User: The target is RecO, a DNA recombination and repair protein from Bacilli, possibly just one domain of it: MADASIQDRQPDPALFAFLEQTLQLIDRGLDYEILTNIFEMQILSRFGVSLNIHECCVCHRVGLPFDFSFRLGGVLCPDHYDRDERRAHWDPNALYLLDRFQAVKFSELETISIHDEMKKELRKCLDQLYDEYVGIHLKAKKFIDSLGSWGEILKD

The starting design is an 88-residue minibinder: MSSSSEEEREEMKAIMRFALRILLRYFAKKDDPEGQAAVEAMMYYLENGDYEELKRIVEELLEKFGEFRFARRFLRLLLYFILEILSQ

Modelled complex:
Amino acid sequence: MADASIQDRQPDPALFAFLEQTLQLIDRGLDYEILTNIFEMQILSRFGVSLNIHECCVCHRVGLPFDFSFRLGGVLCPDHYDRDERRAHWDPNALYLLDRFQAVKFSELETISIHDEMKKELRKCLDQLYDEYVGIHLKAKKFIDSLGSWGEILKD
Amino acid sequence: MSSSSEEEREEMKAIMRFALRILLRYFAKKDDPEGQAAVEAMMYYLENGDYEELKRIVEELLEKFGEFRFARRFLRLLLYFILEILSQ
């Protein structure tokens, strides 16, 4: 399970370069939605989340129609869908793209073309991923902070 | 290593800069000048290291725009890193 702190993160000069180069593409008016989805997948480890969505987390097979499991923190192939009755029910093609987004290089960004229905599915997947991994961390952090009084000062 | 702590902070700031540029374009596309001005203020406070003021604006925007899923995602991302920096 990912730790709610940042103590396991290490600076990555390649991430700095990737972010800077990608901002230039956004400034040029390229469709920034897919670039933001790539950004979101590239920085997941900075939330203390280590996702392997390349292989089934039970049997380690690859290249299958996967679904995502928040409880197990990974993907399940059809033979193991029953390991999580609350699995996400995402389009397997969206998971394939998210896996590729984790490893995409800057030189490949201008050749990426995603049709509108898949963009909609990616939005859903990323909304749910971030609600789970960032939202839960913030909820826990706000609870700890509420034991002090500093959060109340801001409401007027 | 102490310089590693500074590098971690600079990486978090780079991630936040990216998120702020995304939000700026989001509010520009929505033709929302109030949102644009708020993001520009956040960019100013980030660069000046005023993380408490940055936090205040992010929380205010989350209250006002929390129903906009795209914006909420990036505002929560910002808040996450602000809280990490403030906890150091």

How does it sit?

Advisor: Binder helix 1 lies along a hydrophobic stretch of the target that includes Phe16, Leu19, Leu23 and Phe39. Helix 4 covers target Ile43 and Phe47 and forms salt bridges with target Glu40, Asp127, Asp131 and Lys141. All structures and binding outcomes here come from computation, not measurement. This design is the initial reference, and each mutant is made from, and compared with, the current reference.

User: What does Ile15→Leu/Phe18→Leu do? Ile15 meets target Phe39, Ile43 and Arg46, while Phe18 spans target Leu19, Thr22, Leu23, Ile26 and Phe39.

Advisor: Predicted binding is much weaker. The binder shifts, and both leucines leave target Phe39 for Phe16. The original shapes probably hold helix 1 in register, though the two effects cannot be separated.

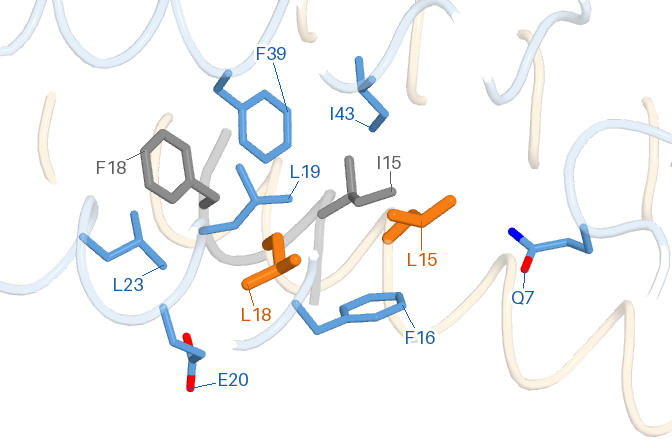
Ile15→Leu/Phe18→Leu near target Phe16 and Phe39, with old side chains gray, new ones orange and target residues blue. Only one of the repeated predictions is pictured each time, with dashes for its possible hydrogen bonds; a bond that most other predictions lack is treated as absent in the text.

User: And Glu10→Met/Lys55→Gly/Glu84→Met? Glu10 grazes target Phe16, Lys55 makes no lasting contact, and Glu84 pairs with target Lys141.

Advisor: This mutant is inferior by the score. Met84 still touches target Lys141 but cannot form the salt bridge. That loss may matter, and glycine could also loosen binder helix 3.

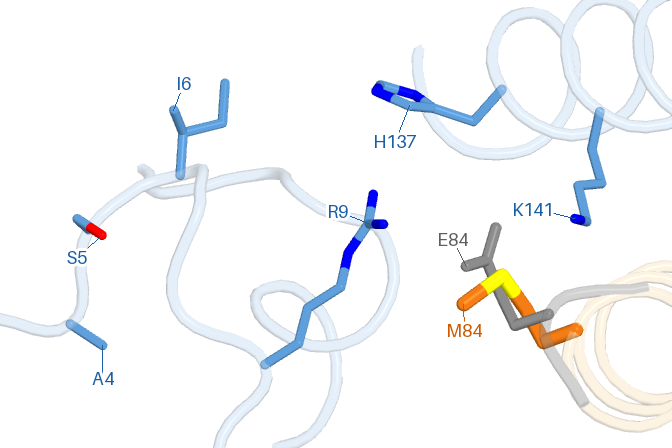
Glu84→Met with target His137 and Lys141.

User: What about Met12→Glu/Arg56→Lys/Leu77→Tyr? Only Leu77 has steady contacts, with target Phe39, Ile43 and Phe47.

Advisor: The set is predicted to impair binding severely. Tyr77 reaches target Glu40 and Tyr130, while binder Phe74 loses target Phe39 and Glu40. The larger ring seems to crowd its neighbor out.

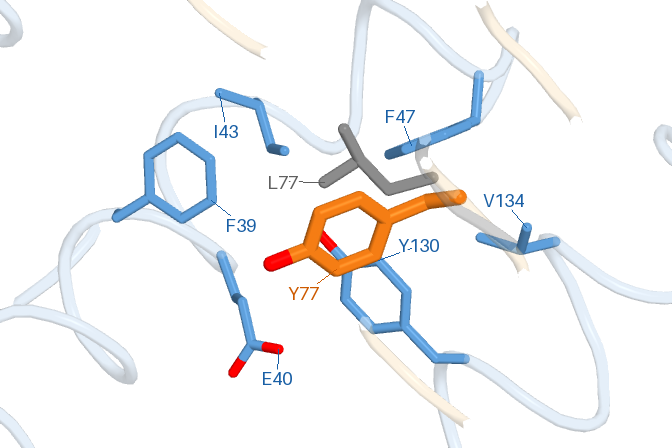
Leu77→Tyr among target Phe39, Phe47 and Tyr130.

User: How does Glu11→Met/Phe74→Leu/Leu79→Ala fare? Glu11 bonds to target Arg46 and the Asp12 backbone, Phe74 meets target Phe39 and Glu40, and Leu79 touches target Leu138.

Advisor: Predicted binding is about the same, so the reference stays. Met11 lies against target Leu15, Phe16 and Arg46, perhaps replacing polar bonds with nonpolar contact. Leu74 only skims the target, and Ala79 still reaches target Leu138.

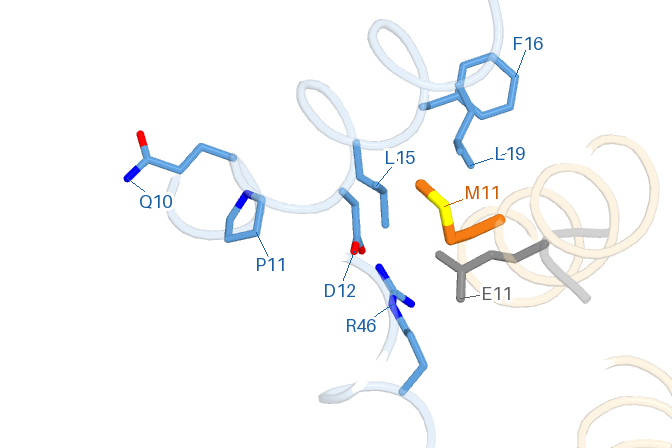
Glu11→Met beside target Leu15, Phe16 and Arg46.

User: Consider Met12→Thr/Phe81→Leu/Ser87→Gln. Met12 has no steady partner, Phe81 rests against target Arg46 and Phe47, and Ser87 brushes target Lys141.

Advisor: These mutations are expected to reduce affinity sharply. Thr12 hydrogen-bonds to target Arg46, but Leu81 loses target Phe47 and scarcely reaches Arg46. Removing the aromatic ring is a plausible cause.

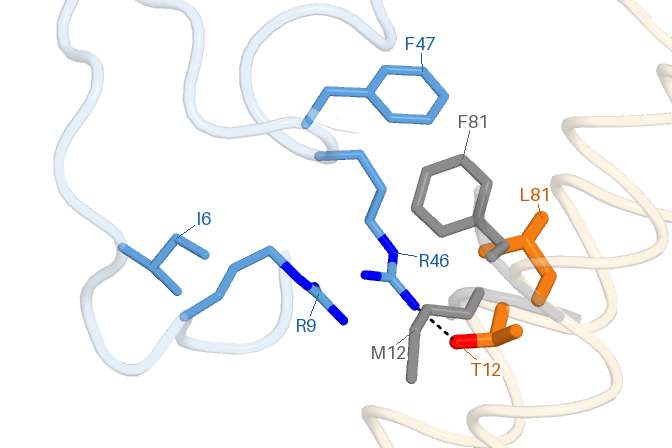
Met12→Thr/Phe81→Leu near target Arg46 and Phe47.

User: What happens with Glu52→Asp/Leu77→Arg? Glu52 is off the interface, and Leu77 sits among target Phe39, Ile43 and Phe47.

Advisor: The mutant is far less likely to bind, by the model, and has no reliable placement. Burying a charge in that hydrophobic patch would probably be costly.

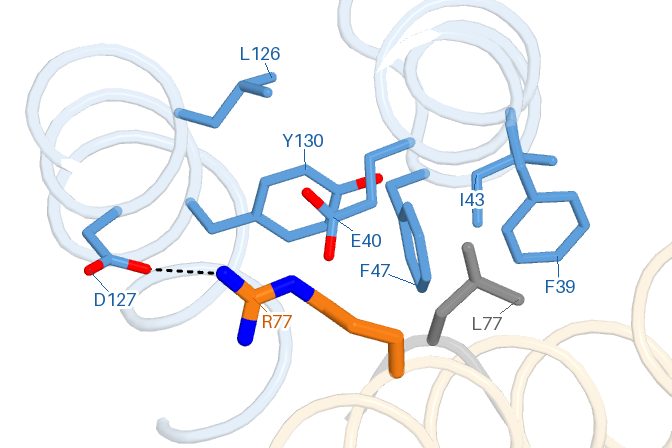
Leu77→Arg with target Phe39, Ile43 and Phe47.

User: And Glu11→Met/Met12→Asn/Arg25→Lys? Glu11 pairs with target Arg46, Met12 lacks a partner, and Arg25 hydrogen-bonds to the target's Ile26 backbone.

Advisor: Affinity is expected to stay much as it is. Asn12 hydrogen-bonds to target Arg46, and Lys25 lies against target Ile26 and Tyr32. These contacts may offset the bonds given up by Glu11 and Arg25.

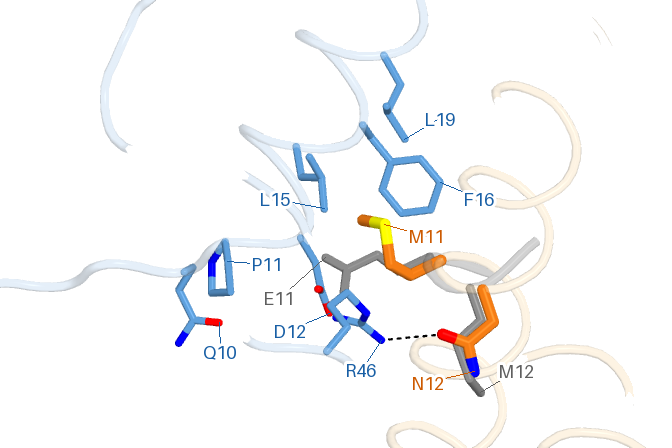
Glu11→Met/Met12→Asn near target Phe16 and Arg46.

User: What of Ile22→Tyr/Leu77→Tyr? Ile22 contacts target Tyr32, Thr36 and Phe39, and Leu77 also meets target Phe39.

Advisor: By the score, it is greatly inferior. Tyr22 adds a hydrogen bond to target Thr22, yet with Tyr77 present, binder Phe74 again loses target Phe39 and Glu40. The repetition suggests that tyrosine is too bulky at 77.

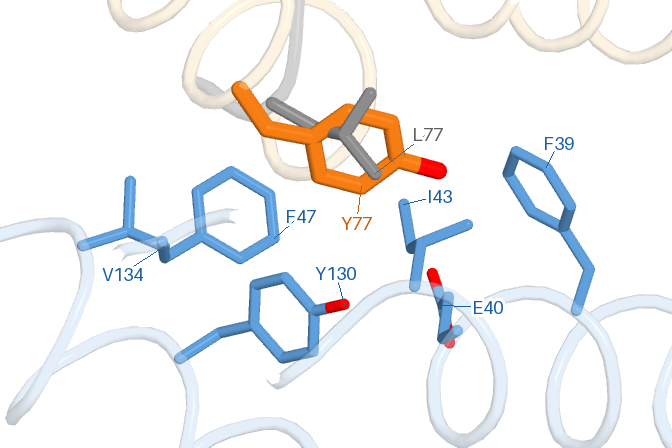
Leu77→Tyr beside target Phe39, Glu40 and Ile43.

User: How about Glu8→Asp/Tyr80→Gln/Phe81→Tyr? Glu8 skims target Arg9 and Pro11, Tyr80 meets target Phe47, His137 and Leu138, and Phe81 covers target Arg46 and Phe47.

Advisor: Predicted binding is far weaker, and no dependable complex emerges. Both rings around target Phe47 give way to more polar side chains, which may undermine that cluster.

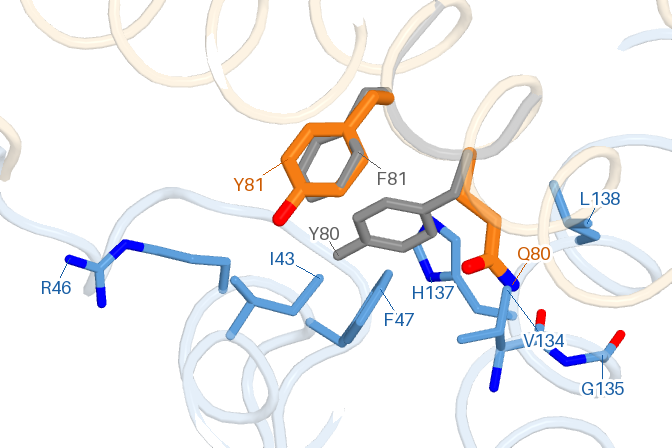
Tyr80→Gln/Phe81→Tyr laid onto the reference's pose, with target Phe47 and His137.

User: What does Glu11→Met/Glu59→Arg do? Glu11 has its salt bridge to target Arg46, and Glu59 just reaches target Lys142.

Advisor: The pair is predicted to impair binding greatly. Met11 loses target Arg46 altogether, and binder Arg72 loses its bridge to target Asp131. Since Met11 is tolerated in other combinations, suspicion falls on Arg59, but it has no steady target contact to explain the drop.

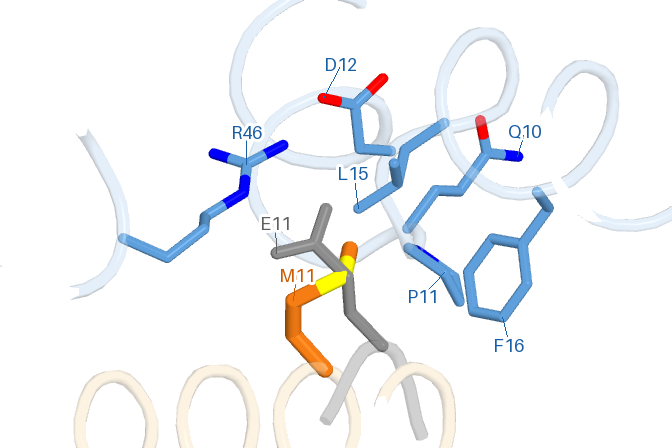
Glu11→Met with target Asp12, Phe16 and Arg46.

User: And Ala14→Leu/Arg21→Lys/Leu77→Ile? Ala14 touches target Phe16, Arg21 meets target Leu23 and Asp27, and Leu77 occupies the patch by target Ile43.

Advisor: This combination is predicted to improve binding and becomes the reference. Leu14 extends to target Leu19 and Glu20, Lys21 keeps the salt bridge to target Asp27, and Ile77 trades target Phe39 for Tyr130. Fuller hydrophobic packing is a likely reason, though no single mutation can take the credit.

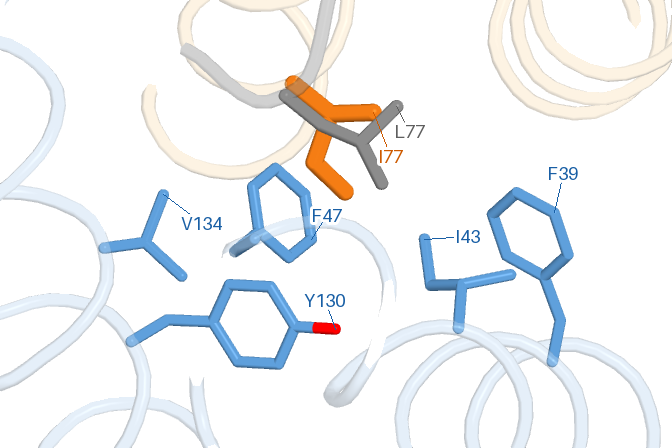
Leu77→Ile among target Ile43, Phe47 and Tyr130.

User: From there, what about Glu11→Asp/Arg69→Phe? Glu11 still pairs with target Arg46, and Arg69 lies against target Asp127.

Advisor: A large reduction in affinity is expected. Asp11 keeps the bond to the target's Asp12 backbone but loses Arg46 and Phe16, apparently being too short. Phe69 hardly reaches target Asp127 and removes a positive charge near an acidic surface. Either could contribute.

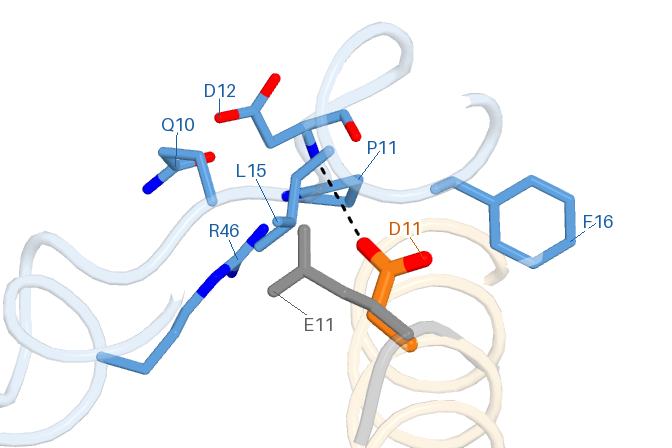
Glu11→Asp near target Asp12 and Arg46.

User: How does Arg73→Tyr/Glu84→Trp compare? Arg73 bridges target Glu40 and Asp127, and Glu84 pairs with target Lys141.

Advisor: By the model, it is much less likely to bind, and its position on the target is uncertain. Neither aromatic can form those salt bridges, and their bulk may add to the cost.

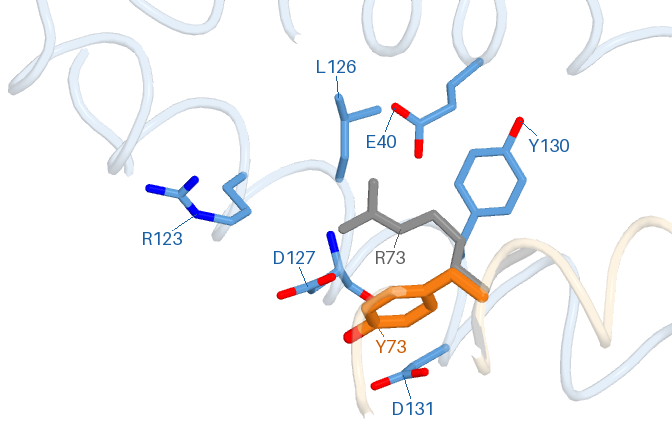
Arg73→Tyr laid onto the reference's pose, with target Glu40 and Asp127.

User: What about Phe18→Tyr/Leu83→Glu? Phe18 sits among target Leu19, Thr22, Leu23, Ile26 and Phe39, while Leu83 touches target Lys141.

Advisor: Predicted binding is stronger, and this mutant takes over as the reference. Tyr18 keeps the ring's contacts and adds a hydrogen bond to target Thr22. Glu83 puts a negative charge against target Lys141, although no salt bridge appears. Both may help.

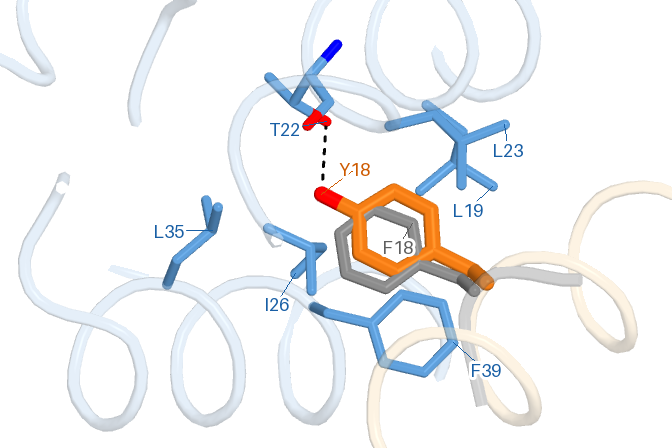
Phe18→Tyr with target Thr22, Leu23 and Phe39.

User: And Ile15→Arg/Arg25→Lys? Ile15 meets target Phe39, Ile43 and Arg46, and Arg25 contacts target Tyr32 and the Ile26 backbone.

Advisor: These are expected to reduce affinity. Arg15 leaves the hydrophobic residues and brings a like charge close to target Arg46, which loses its bridge to binder Glu11. Lys25 is tolerated in an earlier mutant, so Arg15 is the likelier cause.

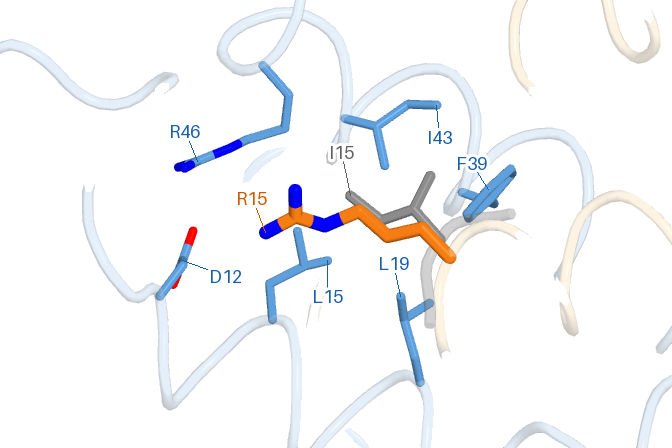
Ile15→Arg near target Phe39, Ile43 and Arg46.

User: What does Glu8→Met/Gly66→Ala do? Glu8 lightly touches target Arg9 and Pro11, and Gly66 is in a loop with no steady target contact.

Advisor: The mutant is roughly level by the score and is not kept. Met8 reaches target Arg46 as binder Ile15 loses it, and binder Arg69 replaces Arg72 in pairing with target Asp131. The exchanges seem to cancel.

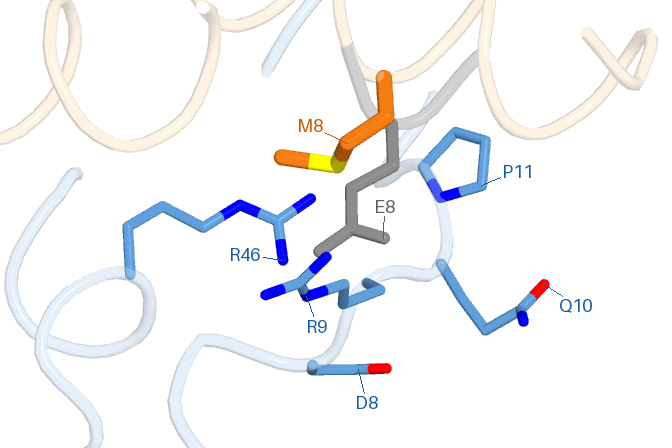
Glu8→Met with target Arg9, Pro11 and Arg46.

User: And Glu10→Arg/Lys21→Arg? Glu10 grazes target Phe16, while Lys21 contacts target Leu23, Ile26 and Asp27.

Advisor: Predicted binding is essentially unchanged, so the reference stands. Arg10 rests against target Phe16, and Arg21 makes the same contacts as lysine, suggesting that either basic residue serves.

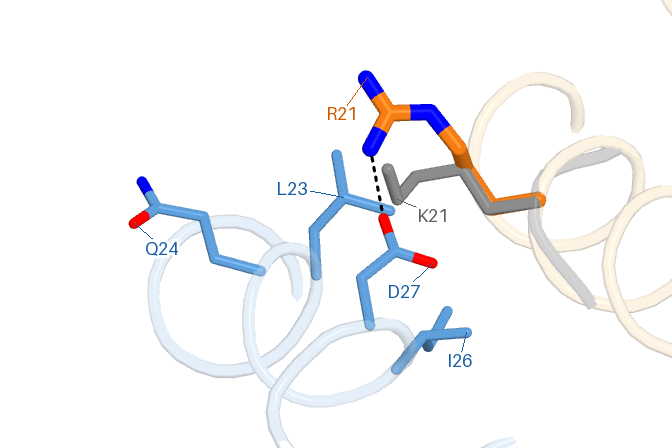
Lys21→Arg beside target Leu23, Ile26 and Asp27.

User: Which design comes out best overall?

Advisor: The one carrying Ala14→Leu/Phe18→Tyr/Arg21→Lys/Leu77→Ile/Leu83→Glu. It has a confidently modelled interface and stronger predicted binding than the start.

Its sequence is: MSSSSEEEREEMKLIMRYALKILLRYFAKKDDPEGQAAVEAMMYYLENGDYEELKRIVEELLEKFGEFRFARRFLRILLYFIEEILSQ

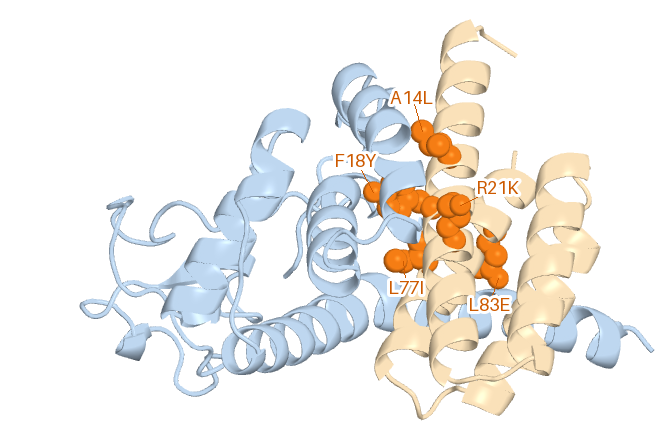
The final complex, with the target pale blue, the binder pale orange and side chains that differ from the start as orange spheres.

User: So what does this target want from a binder?

Advisor: The predictions favor a closely fitted hydrophobic center edged by complementary charges, though every inference rests on combined mutations. On binder helix 1, they favor leucine at 14 against target Phe16 and Leu19, isoleucine at 15 and 22 against target Phe39, and an aromatic at 18, where tyrosine can also bond to target Thr22. On helix 4, they favor a compact aliphatic residue at 77, with Tyr80 and Phe81 around target Phe47.

At the edges, they favor lysine or arginine at 21 for target Asp27, Arg73 for target Glu40 and Asp127, further arginines toward target Asp131, and glutamates at 83 and 84 near target Lys141 and Arg9. Position 11 suits glutamate, or sometimes methionine, reaching target Arg46.

The changes to avoid, going by the predictions, are tyrosine or arginine at 77, arginine at 15, aspartate at 11, losing the rings at 18, 80 or 81, and replacing the salt-bridging residues at 73 and 84 with aromatics.